Fitting an antibody Fv to a Bacteroidota glutathione S-transferase

This site on a glutathione S-transferase from Bacteroidota poses a problem of mixed chemistry. Hydrophobic side chains need covering, charged ones need compatible neighbours, and a strand running into a loop presents polar groups that need hydrogen-bond partners once water is displaced. The binder is an antibody Fv. All structures and outcomes described here come from computation, not from measurement.

The target sequence is: MNLIYHIVSAADWARQESQPSYEATSLQTEGFIHLSTKEQVAGTLSRYYQHVPDLLLLHVDTDKLTSDLRYELATNQEPFPHLYGPLNKEAVVQIDTLTGQSSL

The starting design is: VH: EVQLVQSGAEVKKPGESLKISCKGSGYTFTDYNIGWVRQMPGKGLEWMGDIHPWFSLIYYSEKFKVQVTISADKSISTAYLQWSSLKASDTAMYYCARQLGNDVNAFAYWGQGTLVTVSS VL: DIVMTQTPLSLSVTPGQPASISCRSSQSLLDVLGKNRLHWYLQKPGQSPQLLIYEASKRFEGVPDRFSGSGSGTDFTLKISRVEAEDVGVYYCMQTYSFPATFGQGTKVEIK

Numbering is sequential along each chain, and antibody residues are marked heavy-chain or light-chain. In the starting model, heavy-chain W54, F55 and L57 of CDR-H2 cover a patch formed by target Y5, K38, V41, A42, L45 and L57. CDR-H3 runs along the target strand at D96 and T97, CDR-L3 meets the following loop at G100, and CDR-L1 rests on target A10. Each mutant is made from the running best, initially the starting design, and compared with it.

The first mutant, heavy-chain D103S in CDR-H3, is far inferior by the score. The aspartate only grazes target I95 and T97, yet with serine the Fv cannot be placed reliably on the target. Such slight contacts do not explain so large a loss.

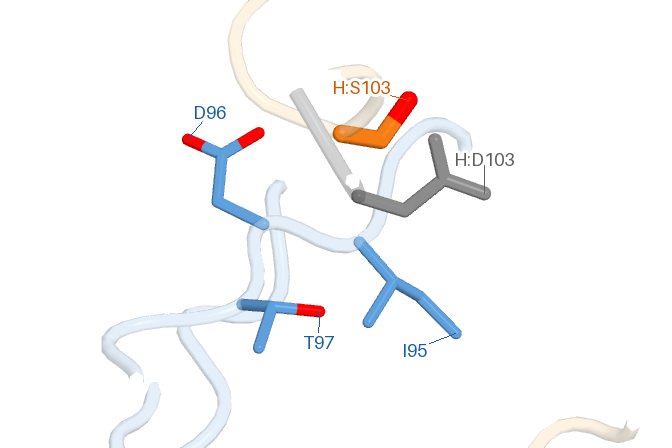
Heavy-chain D103S near target I95, D96 and T97, with the old side chain gray, the new one orange and target residues blue. Throughout, dashed lines are the polar contacts of just the one model drawn; only those that persist from model to model count as bonds in the text.

Heavy-chain D103E also proves far inferior. Glutamate keeps the negative charge and adds one methylene, but it yields no dependable model of the complex. Charge alone therefore seems insufficient, and the shape of aspartate may matter to the loop.

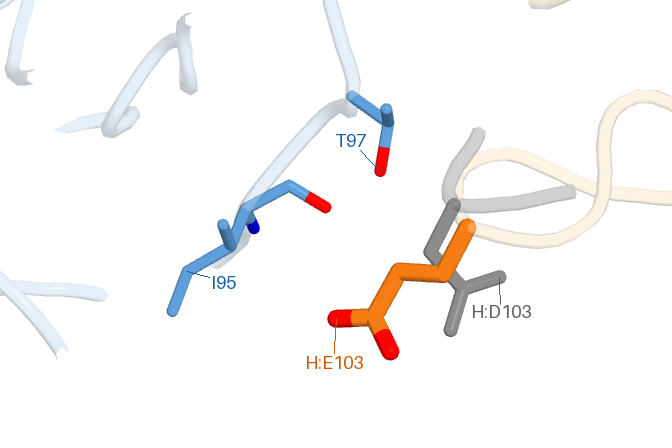
Heavy-chain D103E beside target I95 and T97.

Pairing heavy-chain D103I with light-chain F99I gives a far inferior score. Light-chain F99, in CDR-L3, lies against target G100 and shares a backbone hydrogen bond with it, whereas the double mutant has no well-defined placement. The effects of the two edits cannot be separated.

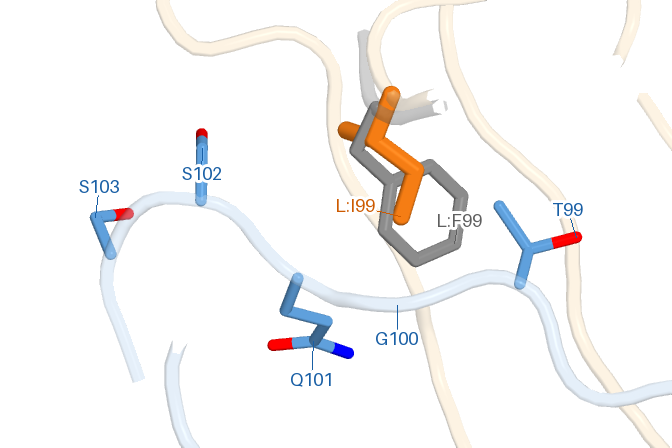
Light-chain F99I with target residues T99 through S103.

Light-chain R37G, in CDR-L1, is superior by the score and becomes the running best. The arginine only brushes target T97, and glycine makes no lasting contact. The gains appear elsewhere: heavy-chain Y59 settles against target T99, and heavy-chain N102 hydrogen-bonds to target Q94. Removing a long, charged side chain that contributes little may let neighbouring loops seat better.

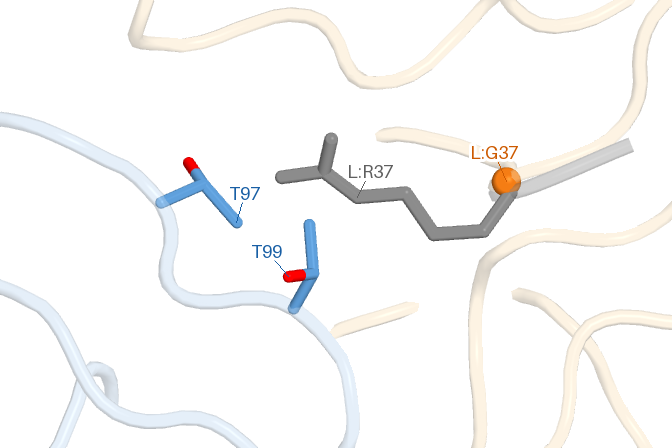
Light-chain R37G near target T97 and T99.

With heavy-chain N102S and light-chain L33V, the next mutant is inferior. Serine keeps the packing against target D96 and the backbone hydrogen bond with T97, but trades a hydrogen bond to target Q94 for one to D96. Valine loses the leucine's contact with target A10. Both new side chains are shorter, and either loss of reach could be responsible.

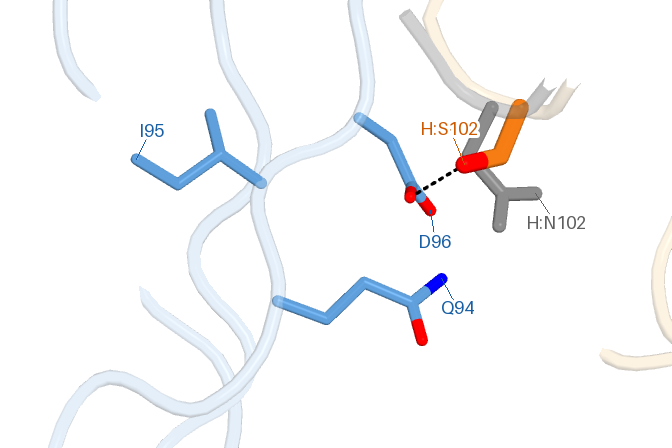
Heavy-chain N102S with target Q94, I95 and D96.

By the score, heavy-chain L57Y is far inferior. The leucine sits against the helical target residues A42 and L45, and with tyrosine no convincing complex emerges. This aliphatic surface probably accommodates leucine more easily than a large ring with a polar tip.

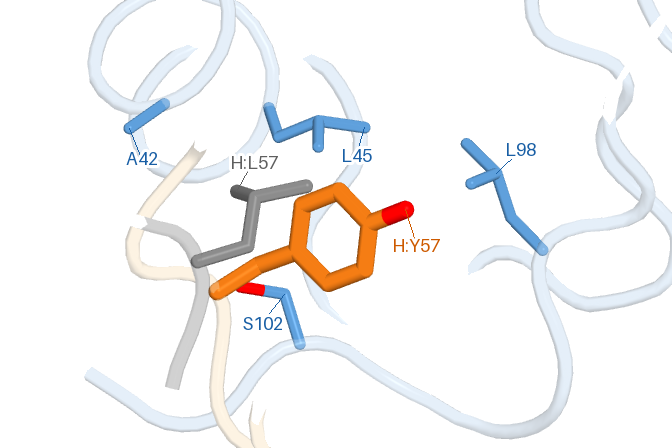
Heavy-chain L57Y among target A42, L45, L98 and S102.

Heavy-chain W54E is likewise far inferior. Tryptophan hydrogen-bonds to target Y5 and lies against target K38, while the glutamate mutant has no reliable placement. An acid might look a natural partner for lysine, but much of lysine is hydrocarbon, and a broad ring that also donates a hydrogen bond appears to suit this spot better.

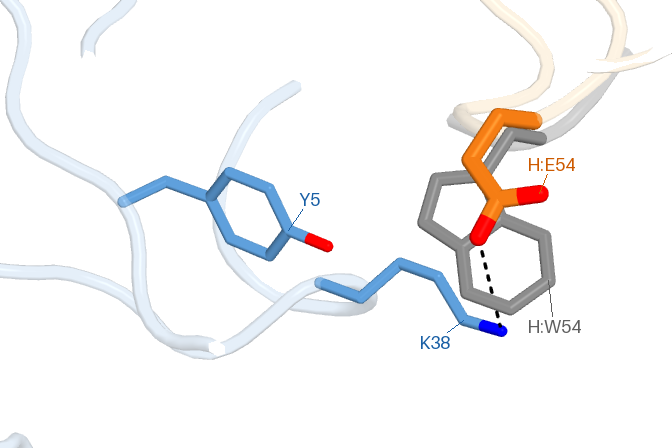
Heavy-chain W54E beside target Y5 and K38.

Heavy-chain N33S and D103K together make a far inferior mutant. The asparagine, in CDR-H1, only skims target T99, as the aspartate does target I95 and T97, and after the edits the docking is uncertain. The charge reversal is a reasonable suspect given the earlier substitutions there, but it is not isolated.

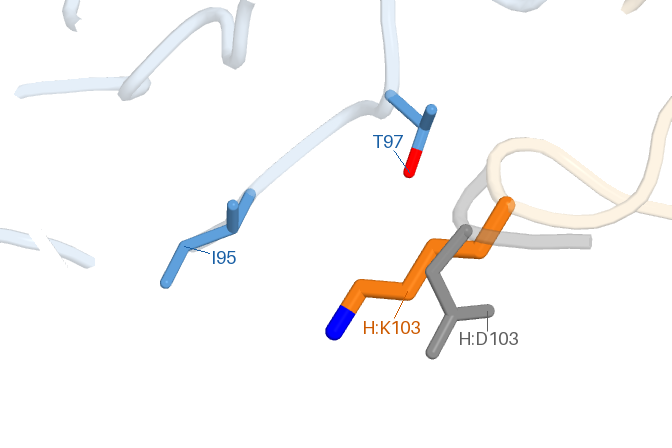
Heavy-chain D103K near target I95 and T97.

Heavy-chain D103S returns, now on the background of light-chain R37G, and is again far inferior by the score. The aspartate's marginal contacts with target I95 and T97 give way to an unresolved complex, so the light-chain glycine does not make serine tolerable.

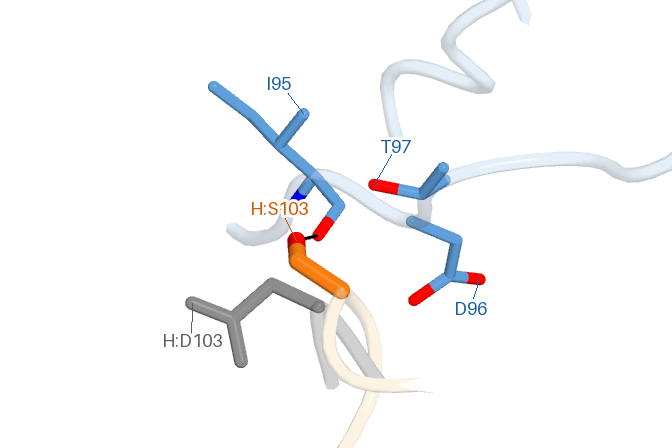
Heavy-chain D103S with target I95, D96 and T97.

The score for heavy-chain N105Y is far inferior. In the running best this CDR-H3 asparagine nestles against target T99, and with tyrosine the Fv finds no clear position. The ring may be too bulky for this close approach.

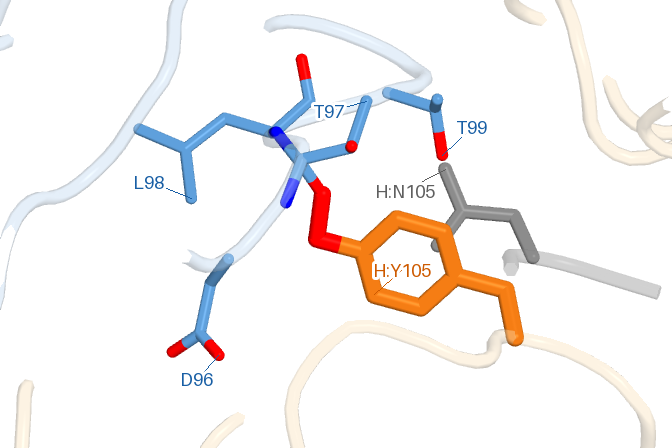
Heavy-chain N105Y alongside target D96 through T99.

Light-chain F99Y is superior by the score and joins R37G in the running best. The phenylalanine, which by this stage rests against target Q101, gives way to a tyrosine that contacts target T99 and forms backbone-to-backbone hydrogen bonds with G100 and S102. Those bonds do not use the new hydroxyl, so its benefit may lie in how the loops settle. Heavy-chain N105 gains a hydrogen bond to target T99, while heavy-chain Y59 loses touch with that threonine. Light-chain V32 now meets target D54, although light-chain D31 also brings a like charge close to that acid.

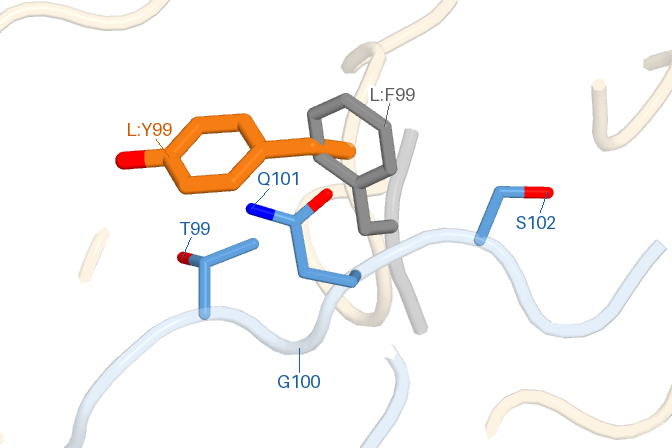
Light-chain F99Y with target T99 through S102.

Combining heavy-chain W54D with light-chain Y99F is far inferior. No trustworthy complex remains to show the former contacts with target Y5, K38 or the loop around G100. The light-chain edit merely restores the previous running best, which docks in a defined way, so the collapse points to W54D. That agrees with the result for glutamate at the same position.

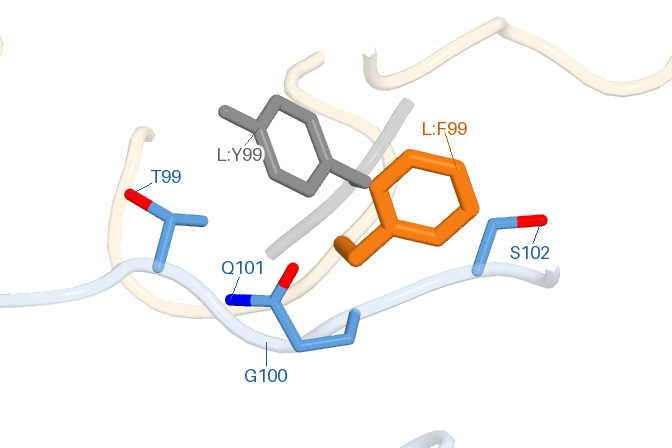
Light-chain Y99F with target T99 through S102.

A mutant carrying heavy-chain Y59D and N105S is also far inferior by the score. Beforehand, the tyrosine leans on target Q101, and the asparagine hydrogen-bonds to target T99 and the backbone of T97. Afterwards the complex cannot be modelled with confidence. Losing the ring, adding a charge or shortening the polar side chain could each contribute.

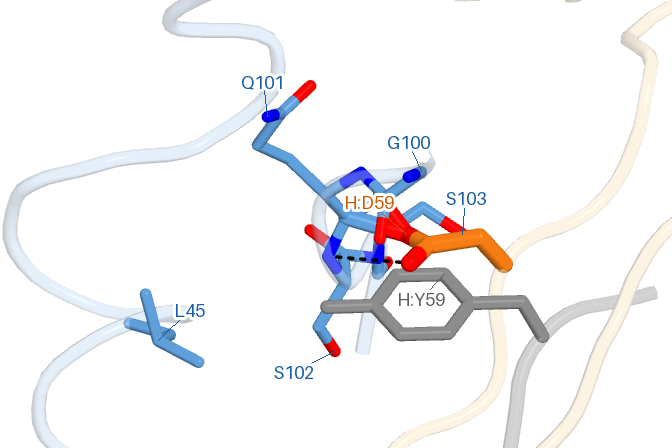
Heavy-chain Y59D near target L45 and G100 through S103.

Heavy-chain N102H is about level by the score, and the running best keeps asparagine. Histidine preserves the hydrogen bond to target Q94, the packing against D96 and the backbone bond with T97. It adds packing against Q94 without evident benefit. The position seems to tolerate another polar side chain that serves the same partners.

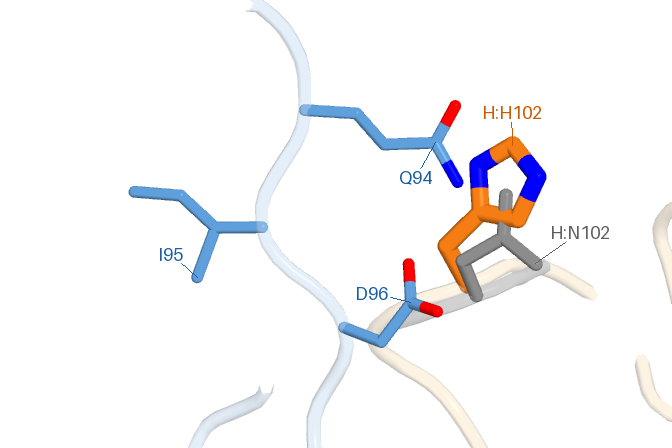
Heavy-chain N102H beside target Q94, I95 and D96.

Light-chain L33V with light-chain Y99T scores as far inferior. Valine gives up target A10 and only grazes A14. Threonine touches target G100 but lacks the tyrosine's contact with T99 and its backbone bonds to G100 and S102. Light-chain T96 loses a backbone hydrogen bond to target T99, and light-chain V32 leaves target D54. The like-charge approach of light-chain D31 to that acid also disappears, but this apparently cannot offset a general loosening that neither edit can be singled out for.

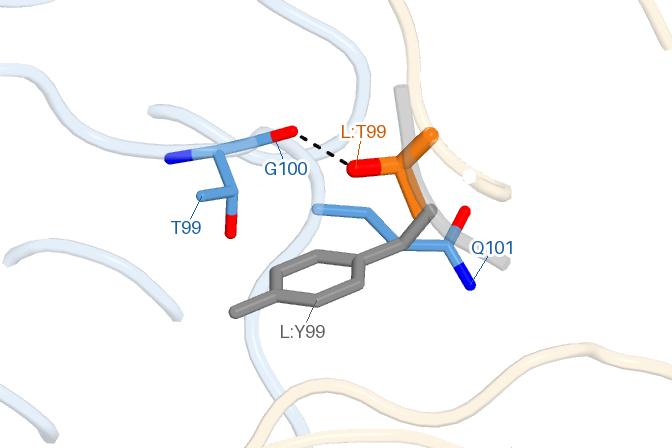
Light-chain Y99T with target T99, G100 and Q101.

Light-chain Y97R and Y99H together are superior by the score, and both enter the running best. The tyrosine at position 97 shares a backbone hydrogen bond with target G100, whereas arginine forms a salt bridge with target D54. Histidine keeps the contact with target T99 and the backbone bond to G100, adds packing against Q101 and gives up the bond to S102. Light-chain V32 loses a contact with target A11, and light-chain T96 its backbone bond to target T99. Giving the target's acid a positive partner is a plausible source of the gain, though neither edit is tested alone.

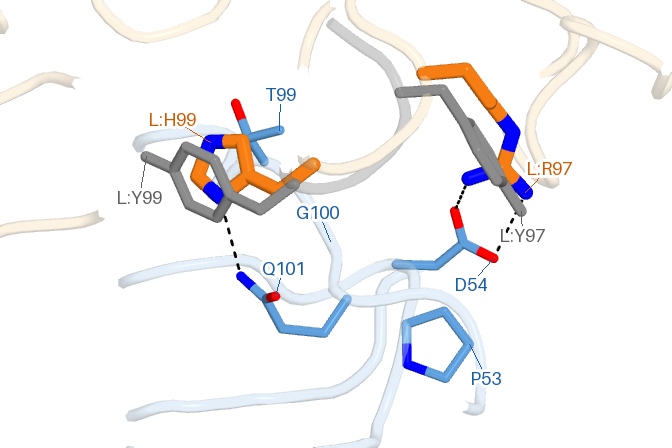
Light-chain Y97R and Y99H with target P53, D54 and T99 through Q101.

The best design overall carries light-chain R37G, Y97R and F99H relative to the start, with the heavy chain unchanged. It is far superior to the starting design by the score, and its interface is predicted with moderate confidence.

Its sequence is: VH: EVQLVQSGAEVKKPGESLKISCKGSGYTFTDYNIGWVRQMPGKGLEWMGDIHPWFSLIYYSEKFKVQVTISADKSISTAYLQWSSLKASDTAMYYCARQLGNDVNAFAYWGQGTLVTVSS VL: DIVMTQTPLSLSVTPGQPASISCRSSQSLLDVLGKNGLHWYLQKPGQSPQLLIYEASKRFEGVPDRFSGSGSGTDFTLKISRVEAEDVGVYYCMQTRSHPATFGQGTKVEIK

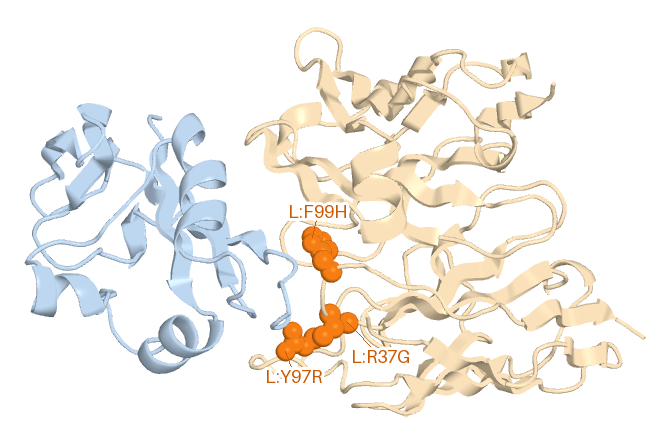
The whole final complex, with the target pale blue, the binder pale orange and side chains that differ from the start as orange spheres.

The predictions favor a binder that covers the patch around target Y5 and the helix from K38 to L45 with aromatic and aliphatic side chains: heavy-chain W54, L57 and, on the evidence of contacts alone, F55. Along the target strand and the start of its loop, they favor polar partners, with asparagine or histidine at heavy-chain 102 and asparagine at 105. They also favor keeping heavy-chain D103 despite its slight contacts. Heavy-chain Y59 against target Q101 and light-chain L33 against target A10 appear worth retaining, although both are changed only in paired edits.

On the light chain, the predictions prefer glycine to arginine at position 37. They favor a polar aromatic residue at 99, whose backbone pairs with target G100, and the best combination sets histidine there with arginine at 97 facing target D54. They disfavor acids at heavy-chain 54, tyrosine at heavy-chain 57 or 105, and even a conservative replacement of heavy-chain D103.